The binder covers a surface of the uncharacterized ferredoxin-like protein YdhX, from Escherichia coli O157:H7, where strands, loops and a short helical stretch present aromatic and aliphatic side chains among polar groups. It is a 90-residue minibinder that initially meets this surface through its third and fourth helices.

Target sequence: NTRQEKEVRYAMIHDESRCNGCNICARACRKTNHAPAQGSRLSIAHIPVTDNDNETQYHFFRQSCQHCEDAPCIDVCPTGASWRDEQGIVRVEKSQCIGCSYCIGACPYQVRYLNPVTKVADKCDFCAESRLAKGFPPICVSACPEHALIFGREDSPEIQAWLQDNKYYQYQLPGAGKPHLYRRFGQHLIKKENV

Starting binder sequence: MTIDELVKEYLNFINKPVEMEEHKKFLKKEIEKVLKDNPKKSKIEVLQAMLRRVFDILLFQGDEKSMEKLRKIQQKLLVEYLVEEYKKKQ

Computed backbone of the complex, before any changes:
């Protein structure tokens, strides 16, 4: 029983106003985390939006695990393979996962997949073992050339200052509790030849 | 239209050899039918309730291919509804 584990969480900020939809973060995530051909921990949705001048703009929306405080994926897991570690990261213990897919159905954000090679559930874990344990931020943060991703402890001065200085939103779906992905809204015009 | 009826309709639809956009159009149309009879519910609530039940049925049947298709459709449509809802609040 530590006095602060439930109060300390990591946060990921996606600044959509800086994101250009290049997918470099998603490709780096796939390489670093050995994603199978079918499956992804991180994707950037390209959502077309018509503006006031009837021009098509794109909203680039990051899709990844929200590390929810009341995680339904943990609640439905029959073996305890889905759990929250002491730093608030929702984890999948591969040796305990039986591949039942209950967590995939239960996730309101649909950001888990069944890895067909390992036969276990997979999702973003903030690169806990491959990066954080070694003193590096998640690979997506390091890879973004536009610096659209910011990662850190939610209670850190940097994260708190960003949240105070910027208009942001979170997207909390019913039944999952507080998400730990913060977003600044942005839309971008993309030229036809680059689409 | 009830959510149970929506579940039944989509279970009949999900195996059709059609493009992802046609799946989304089908779901959008059917969800609107449910909303007409349930005006206090949101598009997101209806979508989530339907997809959870369809997924559970497909899981019981062991239909992994359809479960993966359902997950992709849900992910795409959910994001569209999220963005729509956010823009309305602006």
């Amino acid at each position: 029983n530590t006095r602060q584990e439930k109060e300390v969480r990591y946060a990921m900020i996606h600044d959509e106003s800086r994101c250009n939809g290049c997918n470099i973060c998603a490709r780096a995530c796939r390489k670093t985390n050995h994603a199978p051909a079918q499956g992804s921990r991180l994707s950037i949705a390209h959502i077309p939006v018509t503006d006031n001048d009837n021009e098509t703009q794109y909203h680039f929306f990051r899709q990844s695990c929200q590390h929810c405080e009341d995680a339904p994926c943990i609640d439905v897991c029959p073996t305890g393979a889905s759990w929250r570690d002491e730093q608030g990261i929702v984890r999948v213990e591969k040796s305990q996962c039986i591949g039942c897919s209950y967590c995939i159905g239960a996730c309101p954000y649909q950001v888990r997949y069944l890895n067909p090679v390992t036969k276990v559930a997979d999702k973003c874990d903030f690169c806990a073992e491959s990066r954080l344990a070694k003193g590096f931020p998640p690979i997506c943060v390091s890879a973004c050339p536009e610096h659209a991703l910011i990662f850190g402890r939610e209670d850190s001065p940097e994260i708190q200052a960003w949240l105070q200085d910027n208009k942001y939103y979170q997207y909390q779906l019913p039944g999952a509790g507080k998400p730990h992905l913060y977003r600044r809204f942005g839309q971008h015009l993309i030229k036809k030849e680059n689409v | 239209m009830t959510i149970d009826e929506l579940v039944k309709e989509y279970l009949n639809f999900i195996n059709k050899p059609v493009e992802m956009e046609e799946h989304k159009k089908f779901l959008k149309k059917e969800i609107e039918k449910v909303l007409k009879d349930n005006p206090k519910k949101s598009k997101i609530e209806v979508l989530q309730a339907m997809l959870r039940r369809v997924f559970d049925i497909l899981l019981f049947q062991g239909d992994e291919k359809s479960m993966e298709k359902l997950r992709k459709i849900q992910q795409k449509l959910l994001v569209e509804y999220l963005v729509e809802e956010y823009k309305k609040k602006q």

All structures and binding effects described here are computed, and none has been tested experimentally. Each design is made from the template, the best binder so far. Edits always refer to the binder, while residues with three-letter names belong to the target unless marked as the binder's.

## Design 1

Within the binder, the L82M and K87L edits together greatly increase predicted affinity. Both lie on helix 4. Binder Met82 keeps the leucine's contacts with Phe61 and Tyr171 and also reaches Leu173. Binder Leu87 gives up the lysine's hydrogen bond to Gln187 but stays against Val49 and Phe185. Better nonpolar packing may explain the gain, though neither edit is isolated. This design becomes the template.

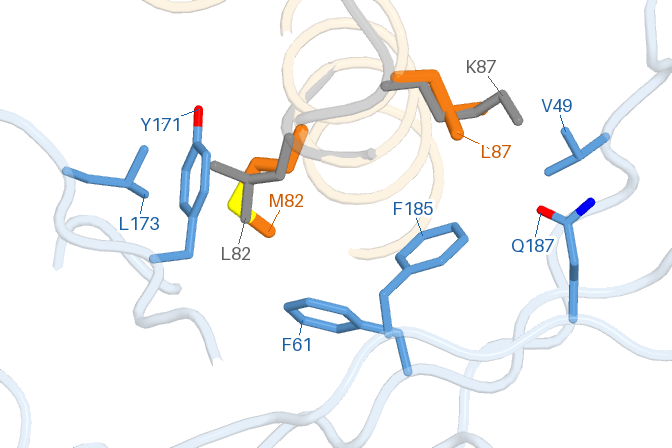
L82M and K87L, with old side chains gray and new ones orange, beside target residues in blue, including Phe61, Leu173 and Phe185. Each close-up shows one of several predicted models, with close polar atoms joined by dashes; the discussion ignores those that don't recur across predictions.

## Design 2

The binding prediction for A49I, S66A and M82L is essentially no change. Positions 49 (helix 3) and 66 (helix 4) make no lasting contact before or after. Restoring leucine at 82 loses Leu173 but keeps Phe61 and Tyr171, suggesting that methionine's extra reach is dispensable here. The template stays.

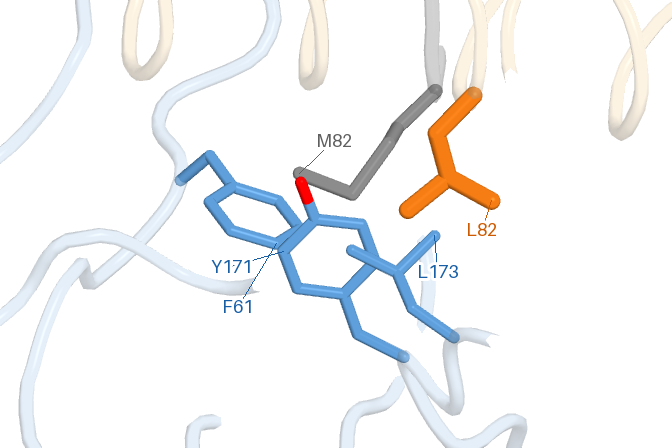
M82L beside target Phe61, Tyr171 and Leu173.

## Design 3

The binder with Y81L is expected to bind more avidly than the template. Neither side chain at this helix 4 position engages the target steadily, so the effect is probably indirect. Binder Gln48 gains a hydrogen bond to the Pro174 backbone, and helix 4 adds packing against Tyr169 and Tyr171 while losing contacts with Leu173 and a hydrogen bond to Tyr171. Y81L is carried forward.

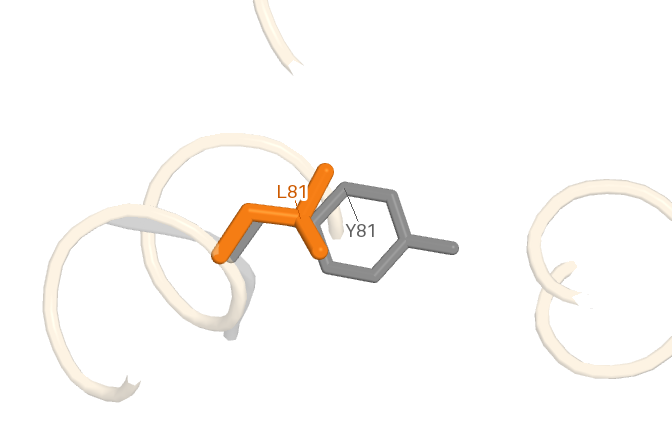
Y81L, with no target residue near enough to show.

## Design 4

Relative to the template, N12E and Q48L greatly weaken the predicted association. Binder Asn12, on helix 1, has no stable target contact, whereas binder Gln48, on helix 3, bonds to the Pro174 backbone. Leucine cannot make that bond, but the edited binder cannot be placed reliably, so the cause remains uncertain. Both edits are dropped.

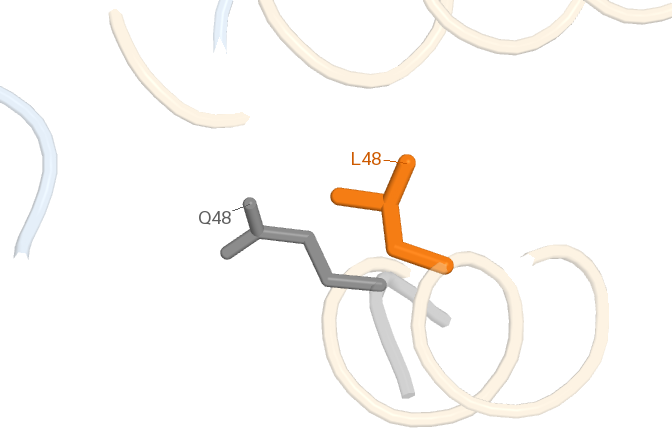
Q48L, with the old binder overlaid on the new pose and no target residue in range.

## Design 5

With K76D and V79A, predicted affinity holds. On helix 4, binder Lys76 only grazes His46, Ile47 and Gln63, and aspartate makes no persistent contact. Alanine at 79 retains Phe61 and Gln63 but loses the valine's contacts with Ile47 and Tyr171, so a small side chain appears sufficient. The template is unchanged.

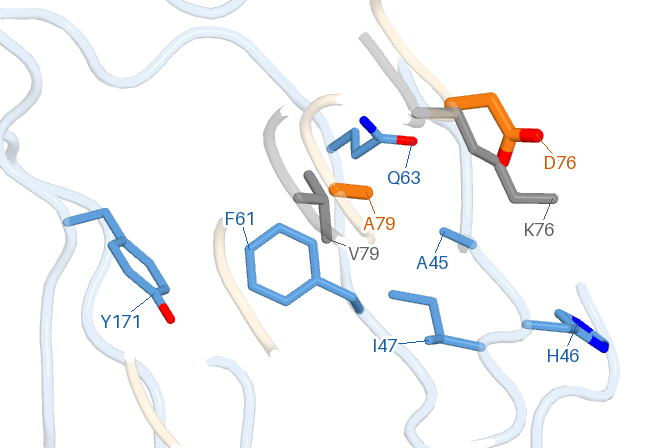
V79A and K76D near target His46, Ile47, Phe61 and Gln63.

## Design 6

Against the template, the Q75K variant loses on predicted affinity. This helix 4 residue still bonds to Gln63 through its own backbone, but lysine lacks the glutamine's packing against Gln63 and its hydrogen bond to the Gln110 backbone. Lysine finds no replacement partner in this model, which plausibly explains the loss. The edit is not kept.

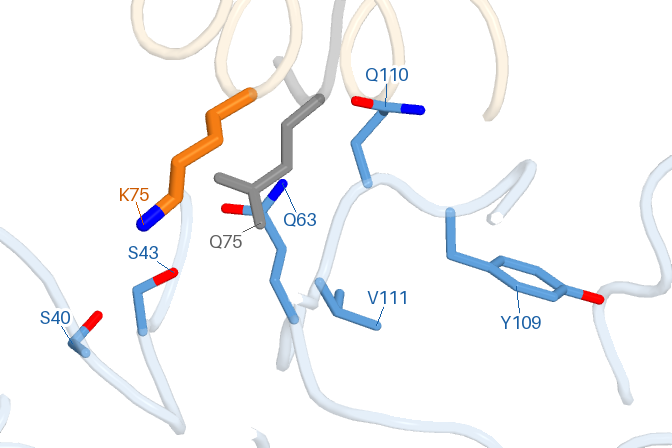
Q75K among target Ser40, Ser43, Gln63 and Gln110.

## Design 7

Within the binder, R53K, V54A and Q75K slightly decrease computed affinity. Positions 53 and 54, on helix 3, remain without steady contacts. Binder Lys75 again lacks the bond to the Gln110 backbone, but now hydrogen-bonds to Ser43 and lies against Gln63 and Gln110, perhaps offsetting part of the cost. The template stands.

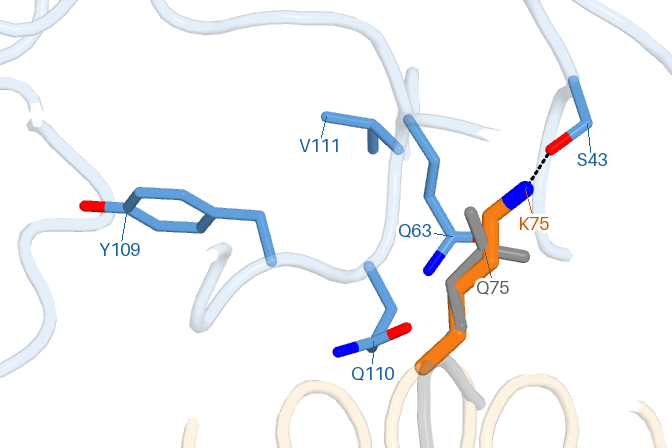
Q75K beside target Ser43, Gln63 and Gln110.

## Design 8

The binding prediction for I44W and R71D is a large loss. In the template, binder Ile44 (helix 3) touches Leu173, while binder Arg71 (helix 4) rests against Gln110 and Tyr113 and bonds to the Gln110 backbone. The new design has no trustworthy binding geometry. Added bulk at 44, a shorter and oppositely charged side chain at 71, or both could be responsible. Neither edit is retained.

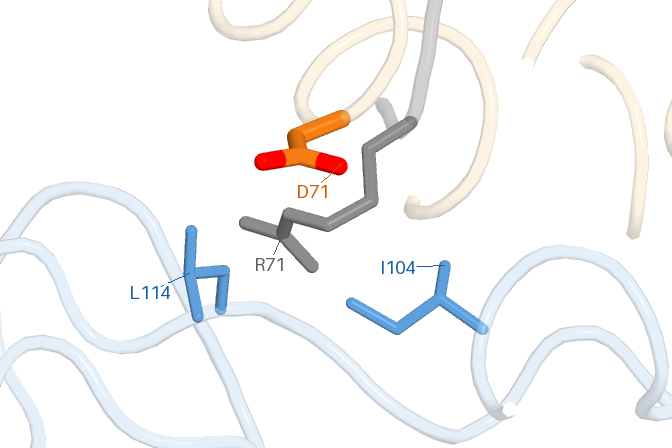
R71D near target Ile104 and Leu114, with the old binder overlaid on the new pose.

## Design 9

The binder with P17E is expected to bind about as avidly as the template. Neither proline nor glutamate at this loop position holds a target contact, which fits the neutral result. The edit is set aside.

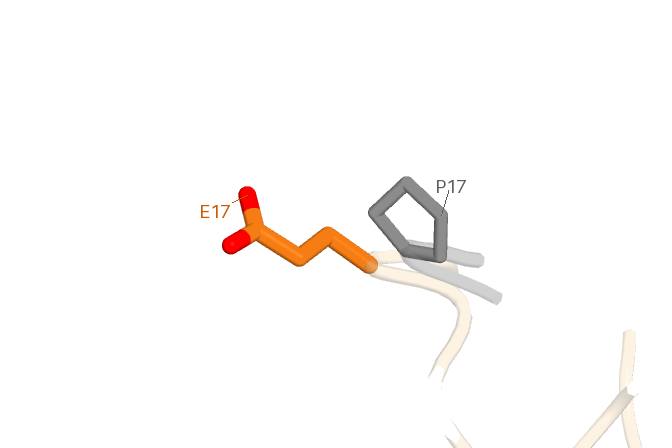
P17E, with no target residue close enough to draw.

## Design 10

Relative to the template, V79Y and V83M sharply weaken the modeled association. Tyrosine at 79 keeps Ile47 and Phe61 but trades Gln63 and Tyr171 for His59. One turn along helix 4, methionine at 83 meets Phe185 instead of Ile47 and His59. The whole binder shifts, losing contacts with Tyr102, Gln110 and Leu173. The larger pair probably cannot fit against the target's strands, and it is discarded.

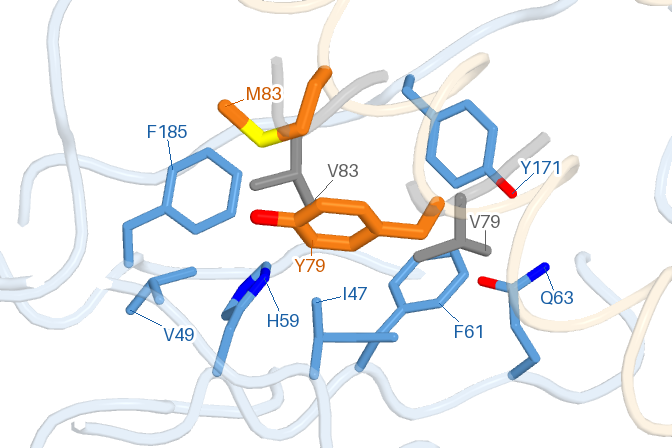
V79Y and V83M among target Ile47, His59, Phe61 and Phe185.

## Design 11

As a result of F60A, Q74S and Q75K, predicted affinity increases. Position 60, on helix 3, has no regular target partner, and serine at 74, on helix 4, touches Gln110 as glutamine does. Binder Lys75 gives up the Gln110 backbone bond, gains one to Ser43 and lies along Gln63, Gln110 and Val111. Since Q75K alone is unfavorable, the smaller residues may help lysine settle, or may contribute independently. All three edits enter the template.

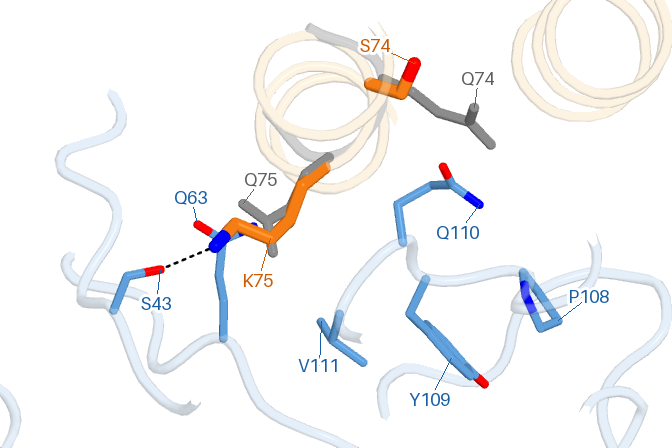
Q75K and Q74S beside target Ser43, Gln63, Gln110 and Val111.

## Design 12

Against the template, the variant with Q48L and V79A wins narrowly on predicted affinity. Binder Leu48 loses the hydrogen bond to Pro174 but still touches that residue and adds Pro108, both nonpolar rings suited to leucine. Binder Ala79 again keeps only Phe61 and Gln63. Neither edit can be credited alone, but Q48L is evidently tolerated in this setting, unlike the pairing in design 4. Both are carried forward.

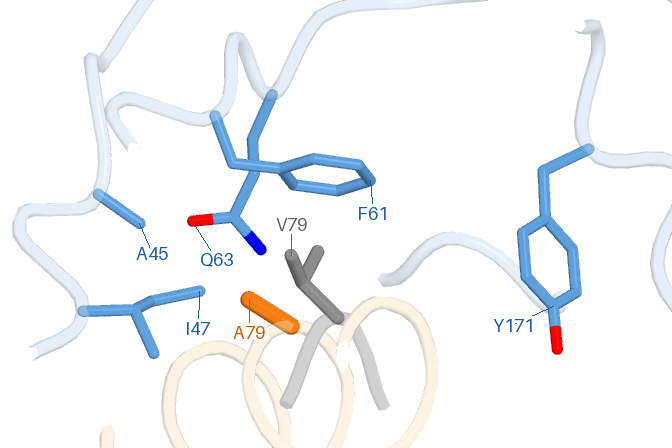
V79A near target Ile47, Phe61, Gln63 and Tyr171.

## Design 13

Within the binder, A79Q and M82L do not appreciably alter predicted affinity. Glutamine at 79 keeps Phe61 and exchanges Gln63 for a hydrogen bond to Ser43, while binder Lys75 loses both Ser43 and Gln63. Leucine at 82 keeps Tyr171, adding a bond from its own backbone, but leaves Phe61, Tyr109 and Leu173. Gains and losses seem to cancel, and the template stays.

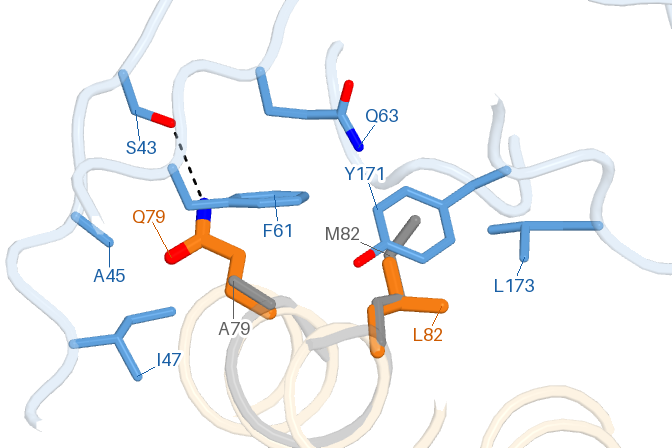
M82L and A79Q among target Ser43, Phe61, Gln63 and Tyr171.

## Design 14

The binding prediction for E19P and K41Y is no real change. Both are loop positions without sustained target contact before or after, which may be why removing their charges matters little. Neither edit is adopted.

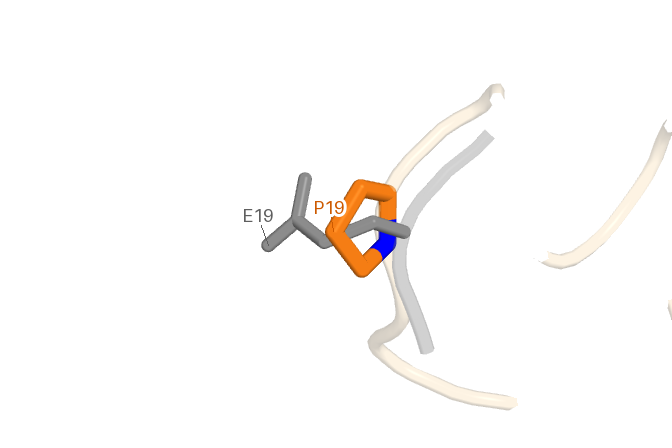
E19P, with no target residue within drawing range.

## Design 15

The binder with R52I and F55H is predicted to bind about as avidly as the template. On helix 3, position 52 moves its contact from Ala106 to Gly105. Histidine at 55 preserves the phenylalanine's packing against Ser101, Ile104 and Gly105 and adds a hydrogen bond to the Ser101 backbone. Either flat ring appears to suit this patch. The template is retained.

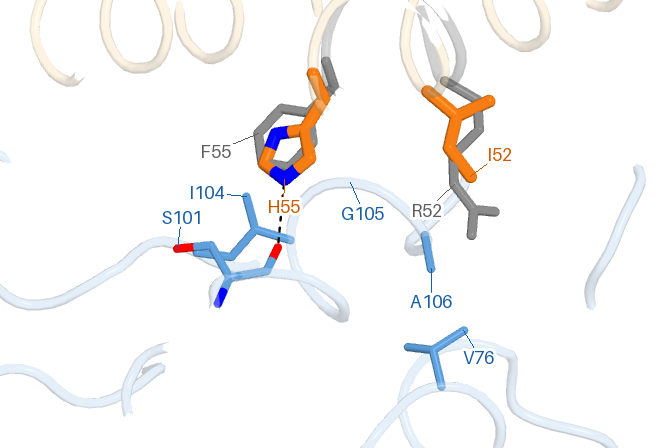
F55H and R52I beside target Ser101, Ile104, Gly105 and Ala106.

## Design 16

Relative to the template, L87S leaves the modeled association about the same. Serine replaces the leucine's contact with Phe185 by a hydrogen bond to Gln187, and binder Gln90 picks up Phe185. This end of helix 4 apparently accepts polar or nonpolar contacts. Leucine remains in the template.

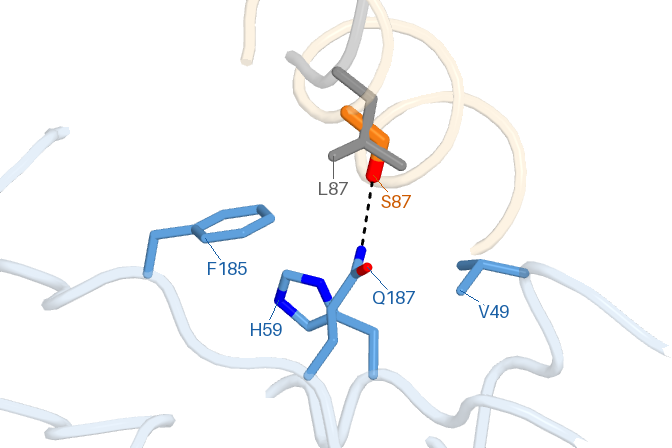
L87S near target Phe185 and Gln187.

## Design 17

With L59H, computed affinity holds. Histidine at this helix 3 position rests against Tyr102, as leucine does, and adds a hydrogen bond to the Cys100 backbone. The bond may only repay the cost of removing water from a polar ring. The edit is not taken up.

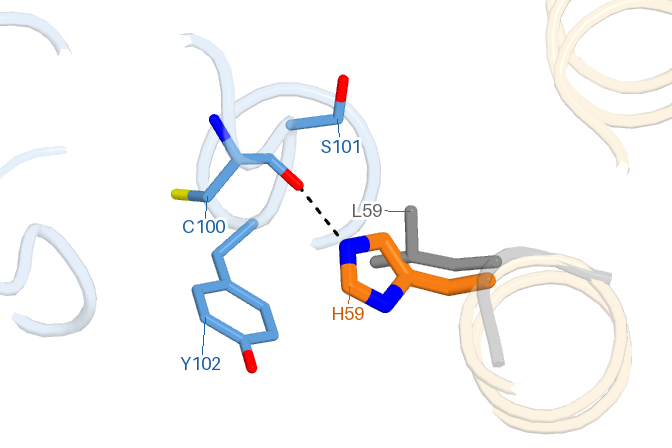
L59H beside target Cys100, Ser101 and Tyr102.

## The best design and what the target favors

Design 12 is the best overall, with a confidently modeled interface and far stronger predicted binding than the start. It carries Q48L, F60A, Q74S, Q75K, V79A, Y81L, L82M and K87L.

Final binder sequence: MTIDELVKEYLNFINKPVEMEEHKKFLKKEIEKVLKDNPKKSKIEVLLAMLRRVFDILLAQGDEKSMEKLRKISKKLLAELMVEEYLKKQ

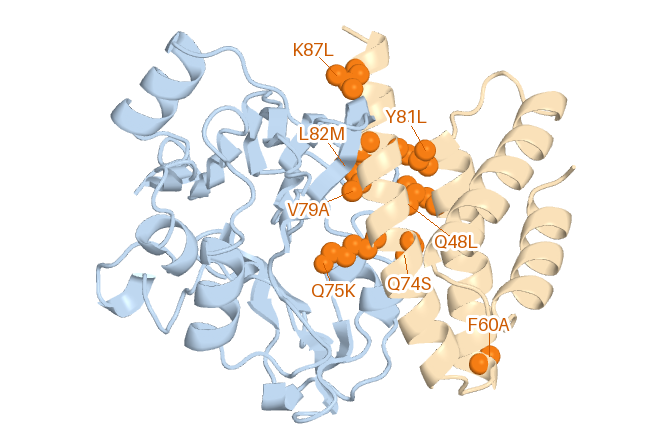
The final complex, with the target pale blue, the binder pale orange and side chains that differ from the start as orange spheres.

The predictions favor a largely nonpolar face on binder helix 4: alanine or valine at 79 and valine at 83 against the strands around Phe61, leucine at 78 near Leu173, methionine or leucine at 82 against Tyr171, and tyrosine at 86 against Tyr169 and Phe185. Position 87 accepts leucine or serine. Earlier in that helix, the best model has arginine at 71 against Tyr113 and hydrogen-bonding residues at 74 and 75 facing Gln110, Gln63 and Ser43. Lysine at 75 is favored only alongside F60A and Q74S, and leucine at 81 helps without a direct contact.

On helix 3, the models favor isoleucine at 44, leucine at 48 against Pro108 and Pro174, a flat ring at 55 over Gly105, and leucine or histidine at 59 beside Tyr102. Extra hydrogen bonds from 55 or 59 bring no clear predicted benefit. The combinations to avoid are bulky residues at both 79 and 83, I44W with R71D, and N12E with Q48L, although none of these large predicted losses is traced to a single edit.